# Designing a minibinder for a DUF190 domain-containing protein

The target is a DUF190 domain-containing protein from Acidimicrobiales.

Target sequence: MDEIATKVSIFFSEDDRLHHHSLHEAVLNRAKDYGVTGATVWRGIEGFGRSGHVRTSRFPDANTGLPLVVELIDSPERMEDFLMTIGDLAHGFLVTKEEVRVTRIQIPAS

Starting binder: MKRRFRVTVVIQRRDEGGKPRTTYEATLQDLDGGELYSADPEDIADIAAELGVSPEEVARNVAEAVAELLAQPSPEGEGSSMHTKIIEIPEN

Co-folded model of the target and the binder:
């Protein structure tokens, strides 16, 4: 039986910072402390976001950070609660939300 | 002169194996320069250097703000909350 969850994607880059720390790591750590069901950071090979700068691995540049997506999954209520508490870290970043069905693979008893 | 910061405290209340735990995290947004800092000692020292004041003075101002934000009423049980206020720290 599937459960309904909310999947959130927050679009960062490697250059987005909490001072000397990566902003995506700060969000991931806060999500871990909150206890979200799942969290993954994806690295993109090319893209653009808030800054409008195209970021690509095709032509590496010493100052070019690649796109990152922090993907979070939890129940709808818990995800909304969590998102309301990351405004200090994620204000102004692109966030997408999706309704997803979640199941855990089991070995059938019969 | 004074530099303005938005101090944010996020409080997370968890029940880990039947044992309640409450944690908090604080960040500071420099409202004039735009930089976001943690409340870690290294970040406090860098703020102090930027403002031309002692790390102890910055830490005291931040600690006072955090204490006020933590004193605000919170619900019982698991969950999270976010509280914020603007502070001013002297600069030289």
């Amino acid at each position: 039986m599937d459960e309904i969850a909310t999947k959130v994607s927050i679009f960062f880059s490697e250059d987005d910072r909490l001072h000397h720390h990566s902003l995506h790591e700060a969000v991931l750590n806060r999500a871990k402390d909150y206890g979200v069901t799942g969290a993954t950071v994806w690295r993109g090979i090319e893209g653009f976001g808030r800054s409008g700068h195209v970021r690509t691995s095709r032509f590496p540049d010493a100052n070019t950070g690649l796109p990152l997506v922090v993907e979070l999954i939890d129940s709808p209520e818990r995800m909304e609660d969590f998102l309301m508490t990351i405004g200090d870290l994620a204000h102004g970043f692109l966030v997408t939300k999706e309704e997803v069905r979640v199941t855990r693979i089991q070995i059938p008893a019969s | 002169m004074k530099r303005r910061f938005r101090v944010t405290v996020v409080i997370q209340r968890r029940d880990e194996g039947g044992k309640p735990r409450t944690t908090y995290e604080a960040t500071l947004q420099d409202l004039d320069g735009g930089e976001l800092y943690s409340a870690d000692p290294e970040d406090i020292a860098d703020i102090a250097a930027e403002l031309g004041v002692s790390p102890e003075e910055v830490a005291r101002n931040v600690a006072e703000a955090v204490a006020e934000l933590l004193a605000q009423p919170s619900p019982e049980g698991e969950g999270s909350s976010m509280h914020t206020k603007i502070i001013e720290i002297p600069e030289n």

All structures and binding outcomes here are computed, and none comes from a laboratory measurement.

## D43N

The D43N variant is predicted to bind better than the starting design: agree or disagree?

Disagree; it fares far worse. The binder's Asp43, in its first helix, rests against target His19. With neutral asparagine there, the complex cannot be modelled reliably, which suggests that the negative charge matters. Asp43 stays.

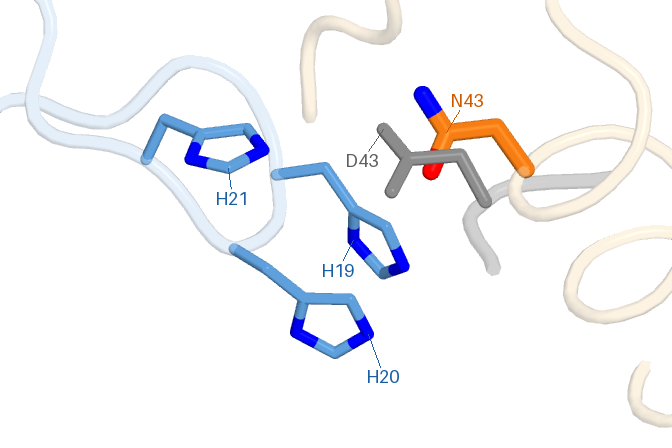
D43N near target His19, His20 and His21, with the old side chain gray, the new one orange and target residues blue. Here and below, any dashes link polar atoms that lie close in one sampled model; the description keeps to bonds found in a majority of the models.

## Q12Y

Does Q12Y leave predicted affinity unchanged?

No, it rises. On the binder's first strand, Gln12 hydrogen-bonds to the backbone of target Arg30 and Tyr34. Tyrosine instead lies against target Arg30, Asp33, Tyr34, Phe82 and Thr85, and hydrogen-bonds to Thr85. Its broad ring probably fills this space between helices better. This variant becomes the running best.

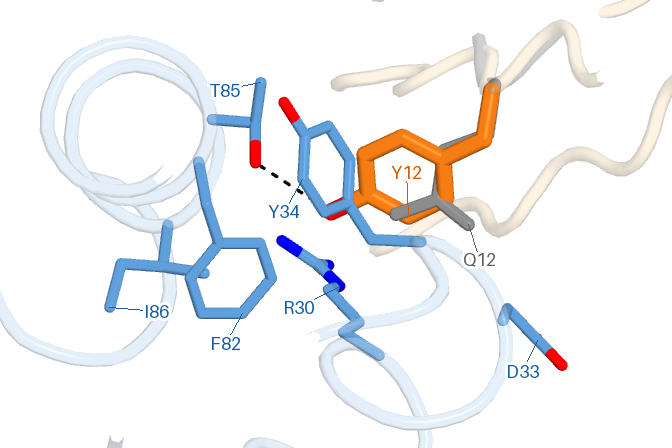
Q12Y with target Arg30, Asp33, Tyr34, Phe82 and Thr85.

## S38N

Quick check on S38N: a predicted gain, loss or wash?

A loss. Serine and asparagine both touch target Leu18 from the binder's third strand, so the contacts offer no explanation. A larger polar group may sit poorly beside leucine. Ser38 stays.

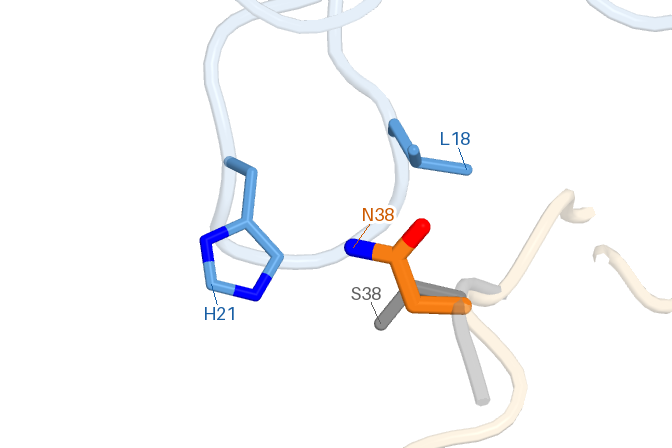
S38N with target Leu18 and His21.

## M82L

The M82L variant is expected to outdo the running best: agree or disagree?

Disagree; predicted binding is much weaker. Met82, on the binder's fourth strand, lies against target Thr85 and Asp88, whereas leucine only grazes Met84 and Gly87. The shorter, branched side chain may lack the reach and flexibility to follow this helix. Met82 stays.

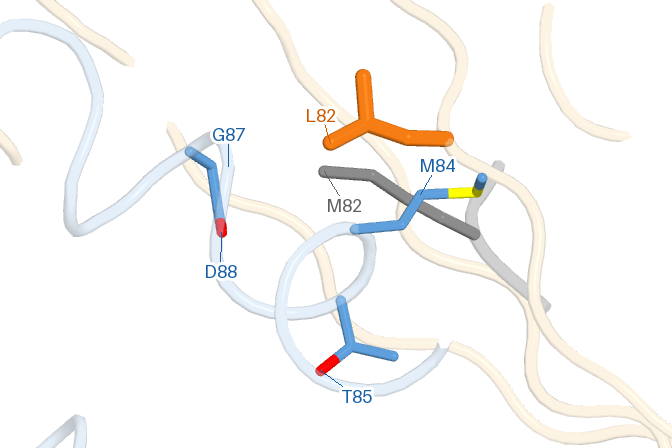
M82L with target Met84, Thr85, Gly87 and Asp88.

## I11S and G77D

Do I11S and G77D together leave predicted affinity where it was?

No, it increases. Ser11, on the binder's first strand, just brushes target Thr85, and Asp77, in a loop, makes no lasting contact. Elsewhere, binder Arg14 gains a salt bridge to target Asp33 and binder Ser80 a backbone hydrogen bond to target Asp81, while binder Tyr12 loses its hydrogen bond to Thr85. The benefit looks indirect and cannot be assigned to either replacement. Both join the running best.

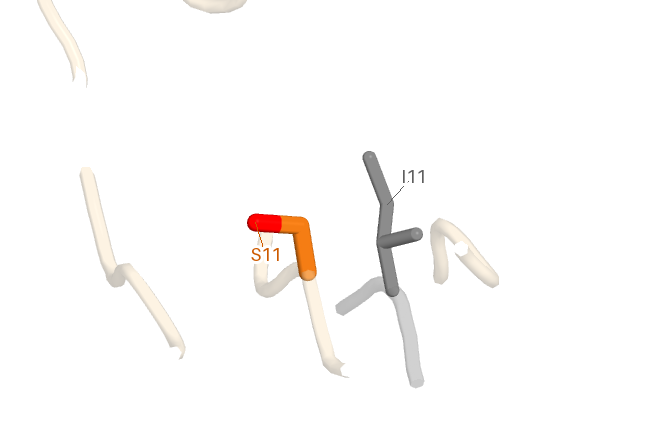
I11S, with no target residue near enough to be drawn.

## E35Q and D46E

Is pairing E35Q with D46E a predicted gain, loss or wash?

A loss. On the binder's third strand, Glu35 hydrogen-bonds to target His19, which glutamine hardly reaches. In the binder's first helix, Glu46 keeps the hydrogen bonds that aspartate makes to target His19 and His20, though its extra length could strain the fit. Either replacement might be responsible, and neither is kept.

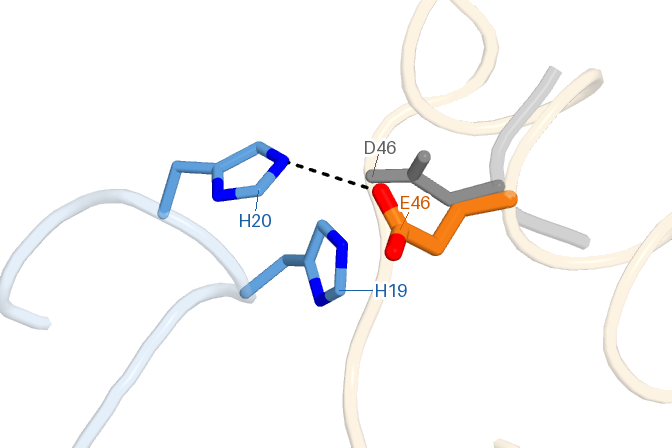
D46E with target His19 and His20.

## T27R

T27R improves predicted binding over the running best: agree or disagree?

Disagree; it is far worse. Thr27, on the binder's second strand, touches and hydrogen-bonds to target Asp88. Arginine could in principle pair with that acid, yet no dependable binding arrangement emerges. It may be too long for the site, or repelled by nearby target Arg30. Thr27 stays.

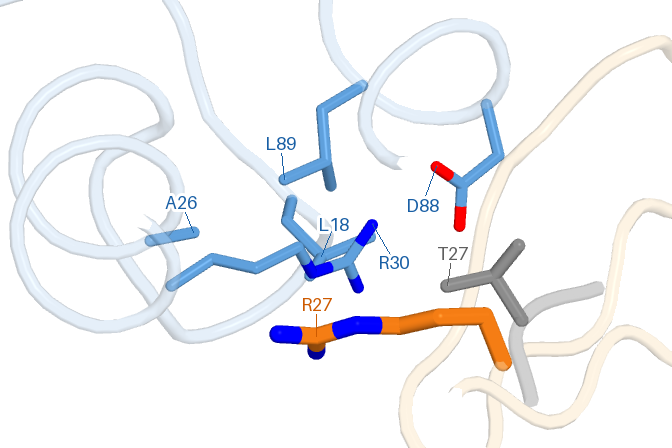
T27R with target Leu18, Arg30, Asp88 and Leu89.

## E25Y

Does predicted affinity stay the same with E25Y?

No, it goes up. Glu25, on the binder's second strand, forms a salt bridge with target Arg30 but also sits near the negative target Asp33. Tyrosine still lies against Arg30 and hydrogen-bonds to Asp33, so relieving the repulsion plausibly outweighs losing the bridge. Binder Arg14 also gains contact with target Tyr34. This variant is the new running best.

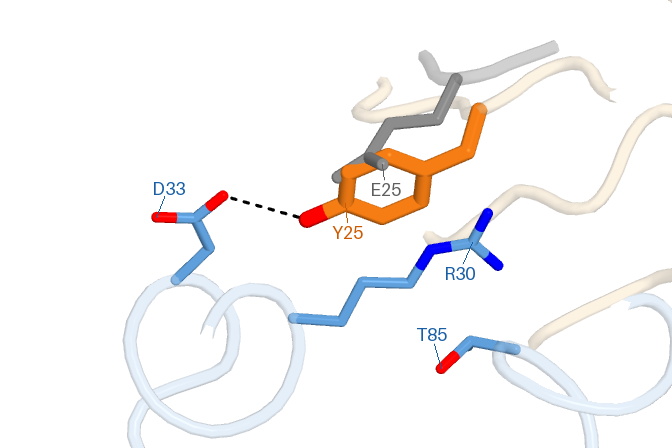
E25Y with target Arg30, Asp33 and Thr85.

## E35S

What is the prediction for E35S: gain, loss or wash?

A wash. The shorter serine gives up the hydrogen bond from binder Glu35 to target His19. That bond seems dispensable, perhaps because binder Asp43 and Asp46 also engage the histidine. Glu35 stays.

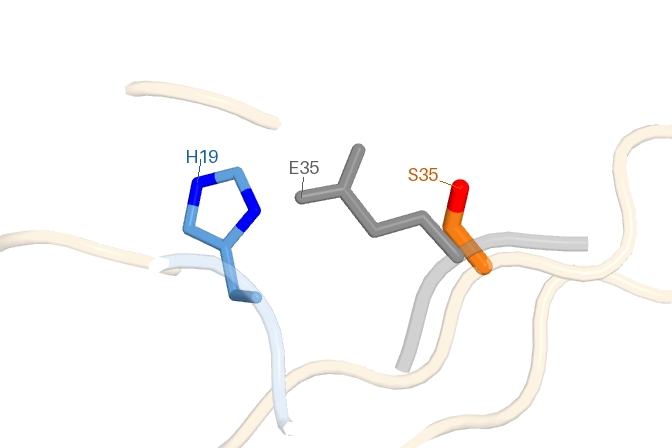
E35S with target His19.

## G79K

The G79K variant should bind better than the running best: agree or disagree?

Disagree; the prediction is about equal. Gly79, in a binder loop, only skims target Asp81. Lysine forms a salt bridge with target Glu77, but binder Ser80 loses some of its hydrogen bonding to Asp81, and the effects may cancel. Gly79 stays.

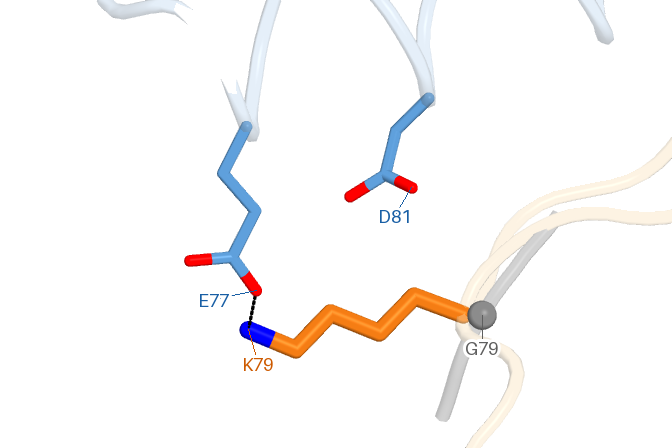
G79K with target Glu77 and Asp81.

## S38Y

Does S38Y leave predicted affinity intact?

No, it drops. Tyrosine keeps the contact with target Leu18 and adds target His21, but binder Thr27 no longer rests against target Asp88, and other contacts rearrange. Since asparagine also does worse here, anything larger than serine may nudge the binder out of position. Ser38 stays.

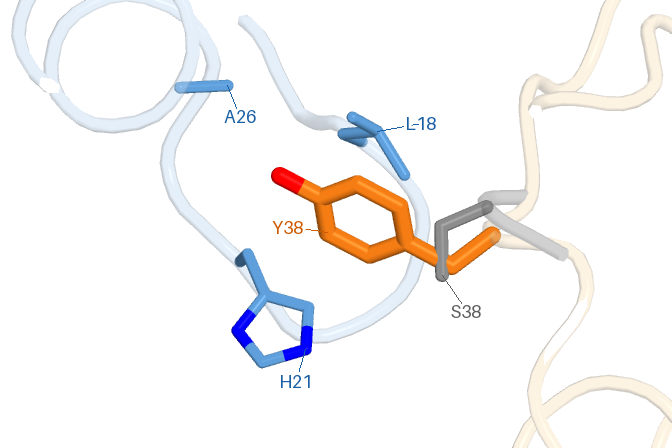
S38Y with target Leu18, His21 and Ala26.

## S80D

A quick look at S80D: gain, loss or wash in predicted binding?

A large loss. From its loop, binder Ser80 hydrogen-bonds to both the side chain and backbone of target Asp81. Aspartate still touches target Asp81 and Met84, but loses those bonds and brings negative charges together, a likely reason for the drop. Ser80 stays.

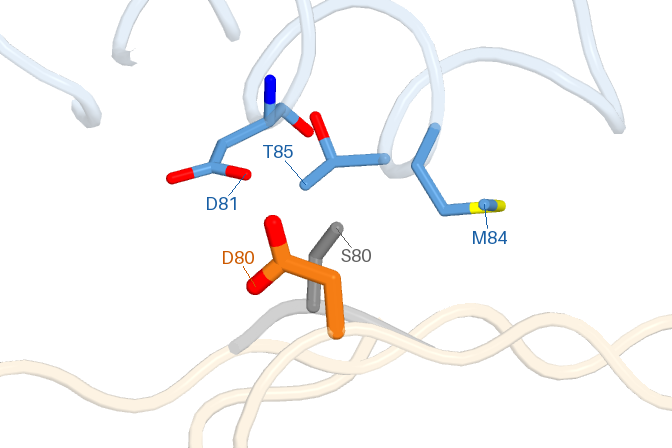
S80D with target Asp81, Met84 and Thr85.

## Y12F and E35S

Combining Y12F and E35S beats the running best in predicted binding: agree or disagree?

Disagree; it does worse. Phenylalanine keeps the contacts with target Tyr34 and Thr85 and adds Asp33, while Ser35 again lets go of target His19. Binder Ser80 also loses part of its hold on target Asp81 and Met84. E35S alone makes little difference, which points to Y12F. However, the Tyr12 hydroxyl makes no hydrogen bond to the target in the running best, so its role is unclear. Neither replacement is kept.

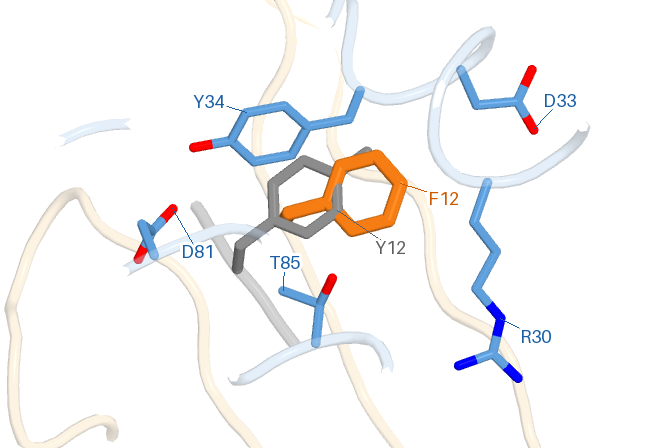
Y12F with target Arg30, Asp33, Tyr34 and Thr85.

## S81M

Is predicted affinity preserved with S81M?

Yes, it is about the same. On the binder's fourth strand, serine and methionine alike only graze target Met84, so the added hydrophobic surface apparently finds little to cover. Ser81 stays.

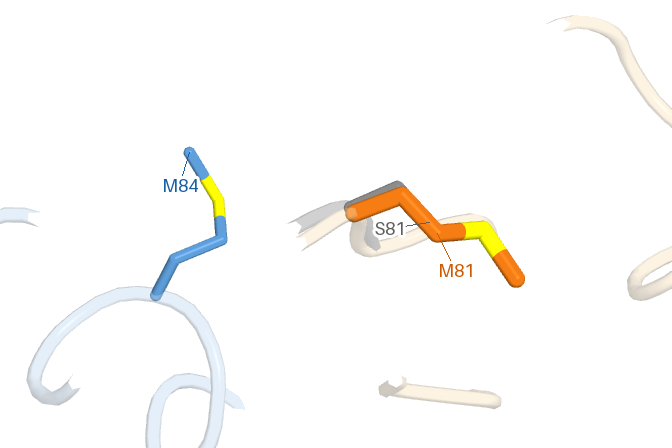
S81M with target Met84.

## E35N

And E35N: a predicted gain, loss or wash?

A wash. Like serine, asparagine loses the hydrogen bond to target His19 at no evident cost. This hints that D46E contributes to the earlier loss with E35Q, though neither of those is tested alone. Glu35 stays.

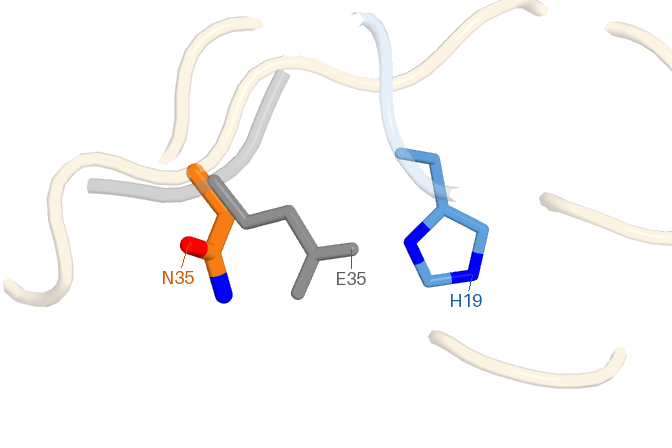
E35N with target His19.

## Y25A and S80N

Together, Y25A and S80N are expected to bind better than the running best: agree or disagree?

Disagree; they fare far worse. Ala25 hardly reaches target Arg30 and cannot hydrogen-bond to Asp33. Asn80 touches target Met84 and Thr85 but loses serine's bonds to Asp81. Binder Thr27 also loses its hydrogen bond to target Asp88. The replacements' shares cannot be separated, and neither is kept.

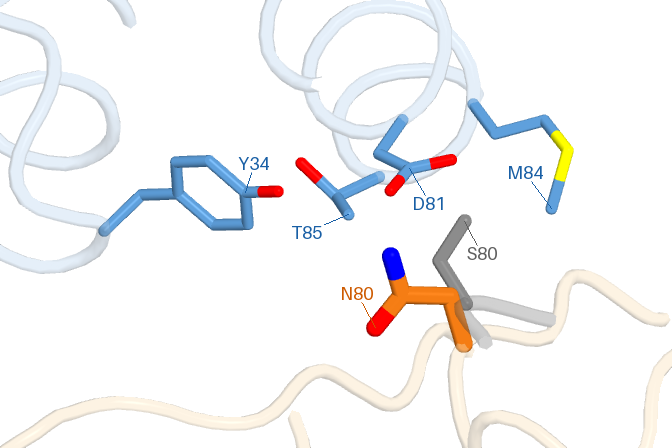
S80N with target Tyr34, Asp81, Met84 and Thr85.

## The best design

The best design carries I11S, Q12Y, E25Y and G77D. It is predicted to bind far better than the starting design, with a confidently modelled interface.

Final binder: MKRRFRVTVVSYRRDEGGKPRTTYYATLQDLDGGELYSADPEDIADIAAELGVSPEEVARNVAEAVAELLAQPSPEDEGSSMHTKIIEIPEN

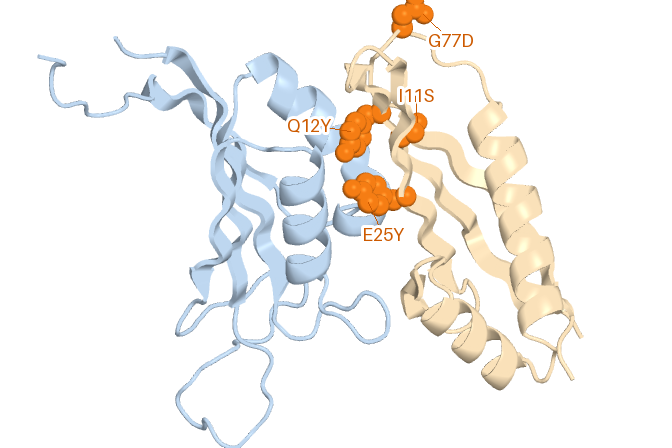
The final complex, with the target pale blue, the binder pale orange and side chains that differ from the start as orange spheres.

## What does this target want from a binder?

Along the target's helices, the predictions favor tyrosine at binder position 12, against Tyr34 and Thr85, and at 25, against Arg30 and Asp33. They also favor small hydroxyl side chains facing the target's acids, with binder Thr27 at Asp88 and binder Ser80 at Asp81. Flexible methionine is preferred to leucine at binder position 82, and Ser11 and Asp77 are supported only as a pair.

At the target's loop from Leu18 to His20, the predictions favor an acid at binder position 43, small serine at 38 and, less certainly, aspartate at 46. Binder Leu36 and Tyr37 also contact this loop but are untested.

Binder positions 35, 79 and 81 tolerate change without predicted gain. The predictions argue against arginine at 27, larger side chains at 38, a neutral amide at 43 and a negative charge at 80.